# Redesigning a nanobody against a DUF1667 protein

The target is a bacterial DUF1667 domain-containing protein: MEDGNVIIKGEVCKRGKEYLKQEFLEPKRILTSTVVVEQSRSKRLPVRTRTGIPKREIFRAMDELSKVKVQPPIKIGDVIIPNFLGTGVDLLASDDIRD

The starting nanobody, numbered sequentially along its chain: QVQLVESGGGPVEAGGSLRLSCAASGRTSGIYAMAWFRQAPGKEREFLSVLVWNTNIASIADSVKGRFTMSRDPAKITVYLQMNGLKPEDTAVYYCAATSNRGQSGLLYPGDYDDWGQGTQVTVSS

In silico complex, binder last:
Amino acid sequence: MEDGNVIIKGEVCKRGKEYLKQEFLEPKRILTSTVVVEQSRSKRLPVRTRTGIPKREIFRAMDELSKVKVQPPIKIGDVIIPNFLGTGVDLLASDDIRD
Amino acid sequence: QVQLVESGGGPVEAGGSLRLSCAASGRTSGIYAMAWFRQAPGKEREFLSVLVWNTNIASIADSVKGRFTMSRDPAKITVYLQMNGLKPEDTAVYYCAATSNRGQSGLLYPGDYDDWGQGTQVTVSS
Repeated sequence: MEDGNVIIKGEVCKRGKEYLKQEFLEPKRILTSTVVVEQSRSKRLPVRTRTGIPKREIFRAMDELSKVKVQPPIKIGDVIIPNFLGTGVDLLASDDIRD
Repeated sequence: QVQLVESGGGPVEAGGSLRLSCAASGRTSGIYAMAWFRQAPGKEREFLSVLVWNTNIASIADSVKGRFTMSRDPAKITVYLQMNGLKPEDTAVYYCAATSNRGQSGLLYPGDYDDWGQGTQVTVSS
């Protein structure tokens, strides 16, 4: 037995299986951290990812953020790093820094 | 009202390099981000890179990471796309885009950008 239904079932099953596998094996977390601010009275800027990034990326994310330096002016919600770590998720400023 | 002019495209052999330039003029003081996209025949515009002006931080799409880099000259209000290791699948019209919105809804899609250049053709032969 075969079927265009089996292709549809198989595609739905494959897509459904792959979706569940990705959700189960790649949990996501919102990252909050800080980055260095230069030429400002404030020394660190709080940052967060717009949405969750894969948990597997967190150690690499923290390592990369330790190297990031930004300068004012910065407004809350500004994109600091677009497409952070290639995840499709932006890293945002969580506070203002004027000078 | 930012005018964008791309240059530096042309034919190139596979494995070769090109540097694209995009000079901005007009009301440039409000530019928040500038980006590169490309469009191959019959395909949608593909995001390649974006540079956030205030932080000078660039992000590169995974599909070209390691081969393409983005930079700027702030005195000329110009961004560059350095393309190395070019392949025939890189053949496309390359577009520069800019926005004065602070990117809070995103910076990775064509709809995020207000101003576009006319495009420059890159043709990579085998």

All structures and binding effects here are computed predictions, not measurements.

## CDR2 and CDR3

Would ordering S59A, R102D, G103L and S105T give me a better binder? Binder Ser59 hydrogen-bonds to target Pro82, Arg102 forms a salt bridge with target Asp78, and Gly103 and Ser105 only graze the target.

No, a far worse one is predicted. No reliable binding arrangement emerges. Asp102 may repel target Asp78, though any of the changes could contribute.

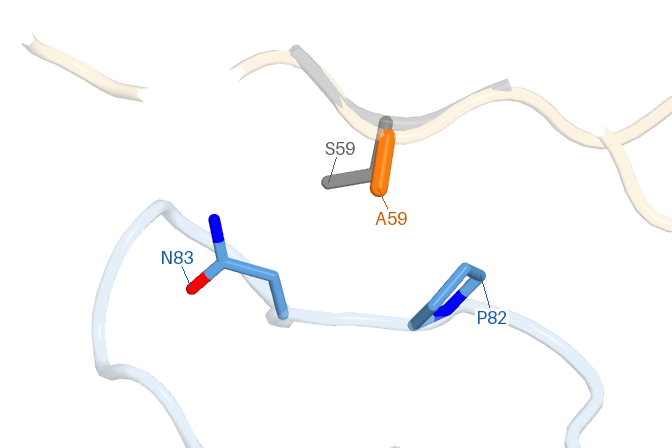
S59A is overlaid on the earlier pose near target Pro82 and Asn83, with the old side chain gray, the new one orange and target residues blue. Throughout, dashed lines are the polar contacts of just the one model drawn; the text follows the consensus of the predictions, so the two can differ.

Does the binder attach better after I57V, which shortens a side chain resting against target Ile80 and Ile81?

Yes, it is predicted to attach better, and this candidate becomes the running best. Val57 touches target Val68 and Ile81, while binder Asn54 gains a backbone hydrogen bond with target Gln71. The smaller side chain may let CDR2 settle closer.

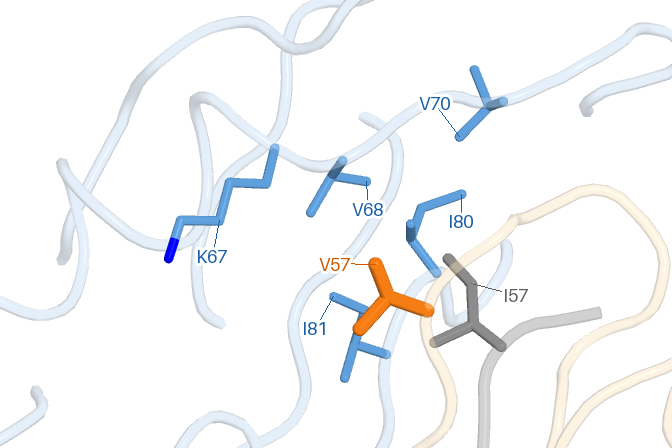
I57V is shown among target Val68, Ile80 and Ile81.

How does S105R affect affinity, given that binder Ser105 only brushes target Arg50, Val79 and Asp90?

Predicted affinity falls sharply, and the binder cannot be placed with confidence. A positive charge beside target Arg50 is a plausible cause.

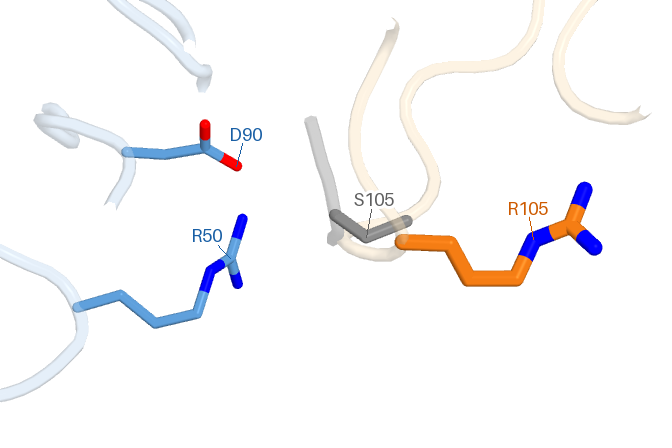
S105R is shown near target Arg50 and Asp90.

Do G103S and L108N help, hurt or make no difference? Binder Gly103 skims target Gly77 and Val79, and Leu108 lies against target Asn83.

They hurt predicted binding badly. With no convincing complex to inspect, the cause is unclear, though the loop may need glycine's flexibility.

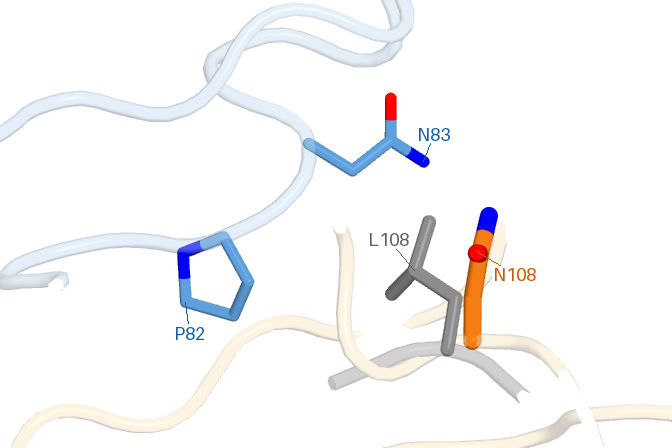
L108N is shown beside target Pro82 and Asn83.

Do N54I, G106M, L107Y and L108Q compromise binding? Binder Asn54 hydrogen-bonds to target Gln71 and Pro73, Gly106 does so to target Asp90, and the leucines touch target Pro82 and Asn83 respectively.

They don't; predicted binding strengthens, and all four carry forward. Ile54 and Met106 keep the backbone bonds to target Gln71 and Asp90. Met106 also covers target Asn83 and Gly88, Tyr107 spans target Val79 and Pro82, and Gln108 makes little contact. Broader CDR3 packing may explain the gain, but no single change can take credit.

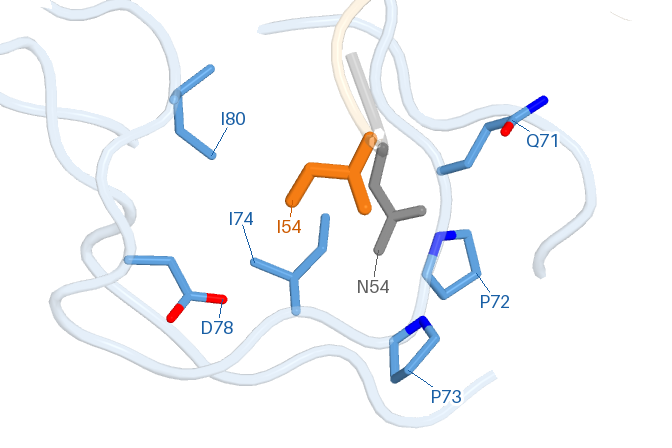
N54I is shown with target Gln71, Pro73, Ile74 and Ile80.

## Around target Asp78

Is it true that Y32F strengthens binding? Binder Tyr32, in CDR1, hydrogen-bonds to the backbone of target Val79.

True, modelled binding improves, and the change is kept. Phe32 gives up that bond and leans on target Asp78, while binder Val52 gains contact with target Ile80, and Arg102 with target Lys75. Closer packing seems to outweigh the lost hydroxyl.

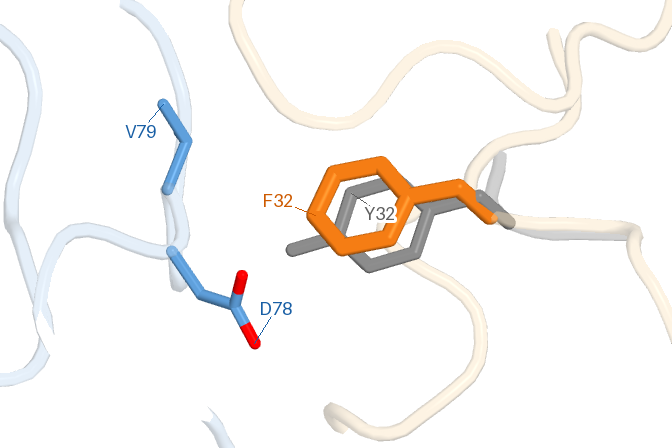
Y32F is shown next to target Asp78 and Val79.

Would R102Y give me a better binder? Binder Arg102 pairs with target Asp78 but also lies against the like-charged target Lys75.

No, the prediction is a far worse binder, with no dependable placement. The salt bridge probably matters more than any relief from repulsion.

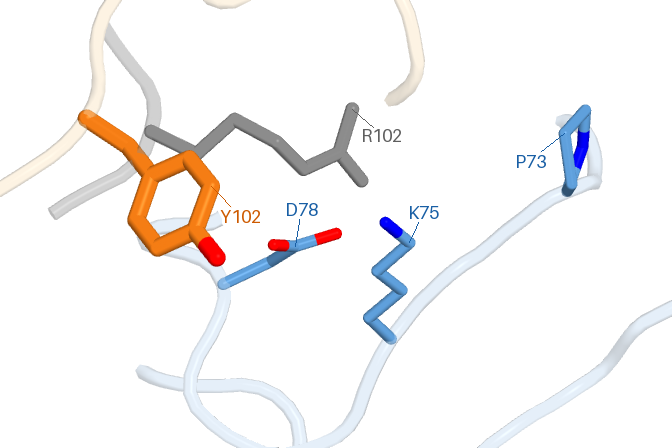
R102Y is overlaid on the earlier pose near target Pro73, Lys75 and Asp78.

## The target surface from Gln71 to Asp90

Does the binder attach better after M106G, which removes the side chain lying over target Asn83 and Gly88?

No, it is expected to attach less well. Gly106 retains the backbone bond to target Asp90, but the methionine's packing disappears and binder Tyr107 loses contact with target Pro82. Methionine thus appears both to cover the target and to support its neighbor.

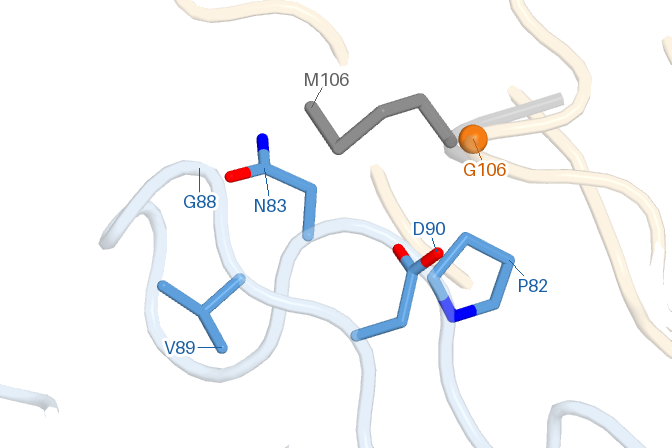
M106G is shown with target Pro82, Asn83, Gly88 and Asp90.

What do I54L and R102M do to affinity? Binder Ile54 touches target Ile74 and shares a backbone bond with target Gln71, while Arg102 holds the salt bridge to target Asp78.

Computed affinity drops steeply, leaving no trustworthy complex. Methionine is long but uncharged, so the missing salt bridge is the likelier cause, although I54L is not tested alone.

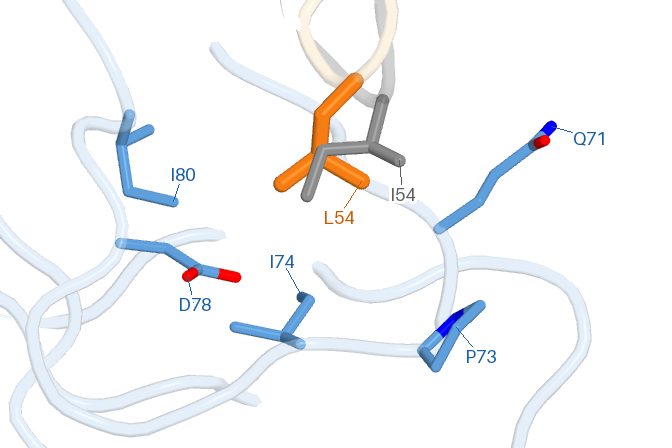
I54L is shown near target Gln71, Ile74 and Ile80.

Is Y107E helpful, harmful or neutral, where the binder's ring covers target Val79 and Pro82?

It is very harmful to predicted binding, and the binder's position becomes uncertain. This nonpolar patch probably offers nothing to offset the cost of burying a charge.

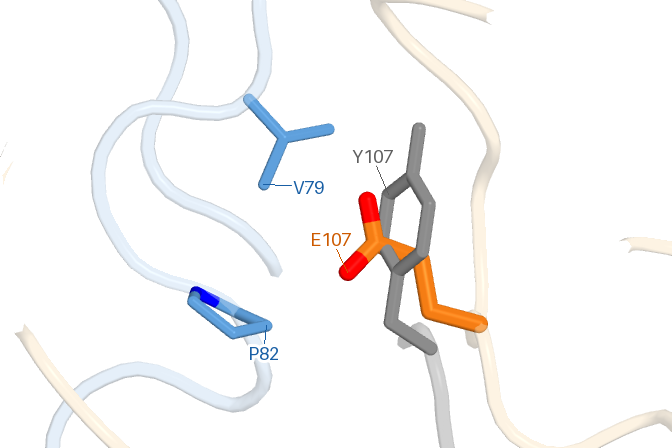
Y107E is shown beside target Val79 and Pro82.

Does V50P compromise binding, given that binder Val50 sits against target Pro82?

Yes, modelled binding is weaker. Pro50 still touches target Pro82, but binder Ser59 no longer packs against it. Proline, rigid and lacking an amide hydrogen, may distort the strand at the base of CDR2.

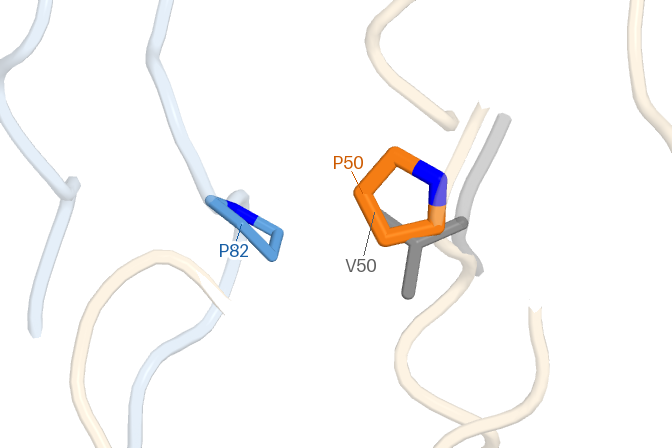
V50P is shown with target Pro82.

## Across the binder's loops

Is it true that A33F, I54N, Q104P and M106S strengthen binding? Binder Ala33 has no lasting contact and Gln104 only faint ones, whereas Ile54 meets target Ile74 and Met106 meets target Asn83 and Gly88.

False; predicted binding gets much weaker. The binder shifts, with Phe33 reaching target Val79 and Tyr107 reaching target Asp90. Ser106 disengages, Pro104 hardly touches the target, and Asn54 makes hydrogen bonds but leaves target Ile74. The new contacts apparently cannot repay the losses, and the blame cannot be divided.

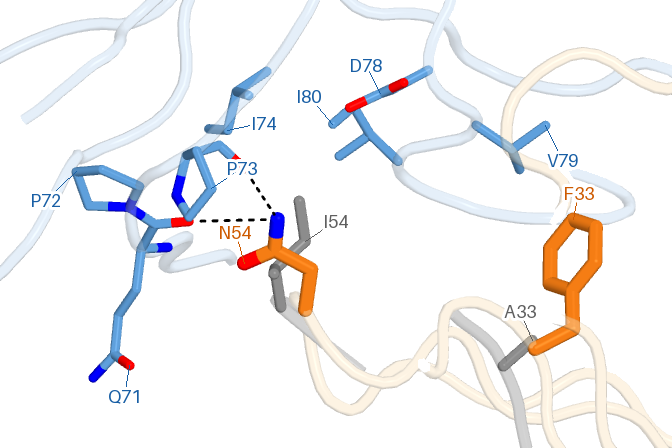
I54N and A33F are shown with target Gln71, Pro73, Ile74 and Val79.

Would ordering I54D, V57W, S59I and M106T give me a better binder? In that order, the old residues touch the target at Ile74, at Val68 and Ile81, at Pro82, and at Asn83 and Gly88.

No, a far worse binder is expected. No credible complex is available to show why. Tryptophan may crowd a site that favors valine over isoleucine, but the other changes could matter as much.

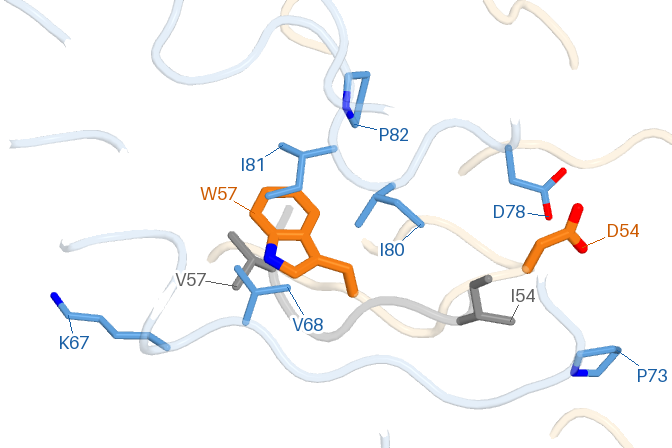
V57W and I54D are shown among target Val68, Pro73, Asp78 and Ile81.

Does the binder attach better after V52T and S105Y? Binder Val52 rests on target Ile80 and Pro82, and Ser105 hydrogen-bonds to target Asp90.

Yes, it is predicted to attach better, making this candidate the running best. Thr52 hydrogen-bonds to the backbone of target Val79 and Ile80 while still touching Pro82, and Tyr105 lies against target Arg50. Threonine adds a hydroxyl within valine's shape, and aromatic rings often sit well on arginine, so either change may contribute.

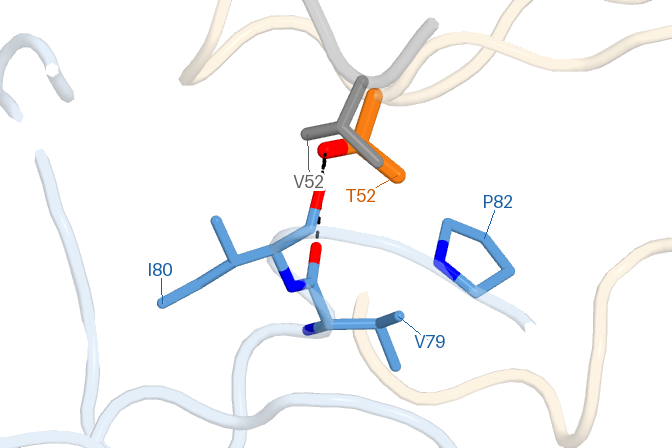
V52T is shown beside target Val79, Ile80 and Pro82.

What happens to affinity with F32Y, T52V, I54N and M106G, which all restore starting residues? Binder Phe32 touches target Asp78, Thr52 bonds to target Val79 and Ile80, Ile54 meets target Ile74 and Ile80, and Met106 covers target Asn83 and Gly88.

Predicted affinity decreases greatly. Tyr32 recovers its bond to target Val79, but the threonine's hydrogen bonds vanish, as does the packing at binder positions 54 and 106. Those losses probably add up.

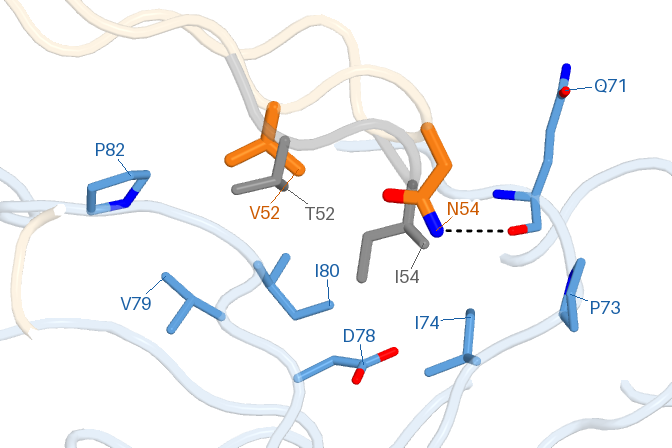
I54N and T52V are shown with target Gln71, Ile74, Val79, Ile80 and Pro82.

Does R102W help, hurt or leave things unchanged? Binder Arg102 now hydrogen-bonds to the backbone of target Pro73 and Val79 as well as pairing with target Asp78.

It hurts computed binding severely. Trp102 finds no stable contact, and binder Thr52 and Met106 lose some of theirs. A bulky neutral ring seems unable to replace arginine's charge and hydrogen bonds.

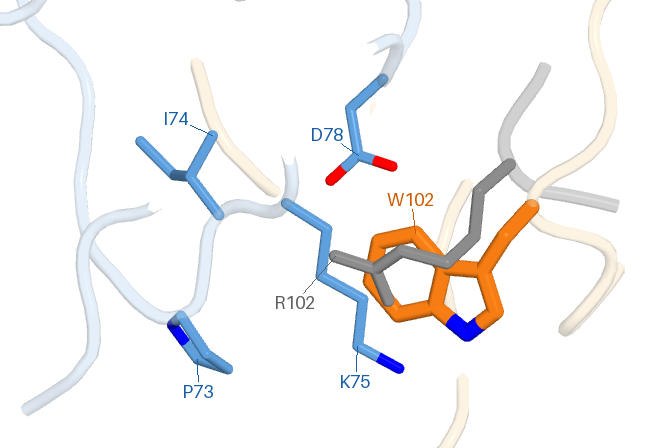
R102W is shown near target Pro73, Lys75 and Asp78.

## The whole interface

The best design carries Y32F, V52T, N54I, I57V, S105Y, G106M, L107Y and L108Q. Its interface is modelled with confidence, and it is predicted to bind far better than the starting nanobody.

Its sequence is: QVQLVESGGGPVEAGGSLRLSCAASGRTSGIFAMAWFRQAPGKEREFLSVLTWITNVASIADSVKGRFTMSRDPAKITVYLQMNGLKPEDTAVYYCAATSNRGQYMYQYPGDYDDWGQGTQVTVSS

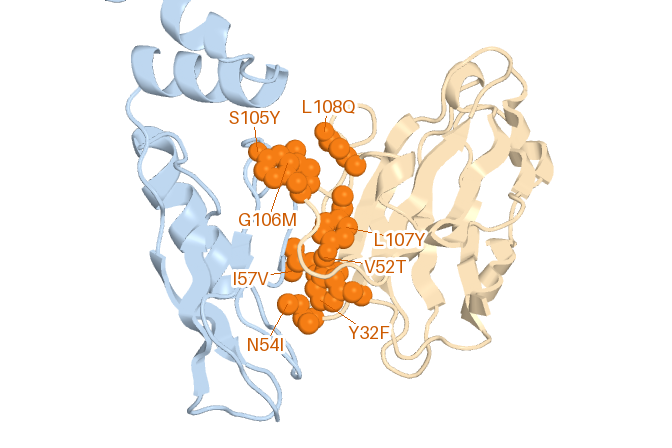
The final complex shows the target in pale blue, the binder in pale orange and the changed side chains as orange spheres.

What does this target want from a binder?

The predictions favor arginine at binder position 102, facing target Asp78; every candidate that replaces it fares far worse. Elsewhere in CDR3, they favor a long nonpolar side chain at 106 over target Asn83 and Gly88, and an aromatic ring at 107 over target Val79 and Pro82. They prefer phenylalanine to tyrosine at binder position 32, and compact valines at 50 and 57. Binder Thr52, bonding to the target's backbone, Ile54, against its isoleucines, and Tyr105, against its Arg50, also look useful, though their support comes only from combined changes.

The predictions argue against arginine at binder position 105, glutamate at 107, proline at 50 and removing the side chain at 106.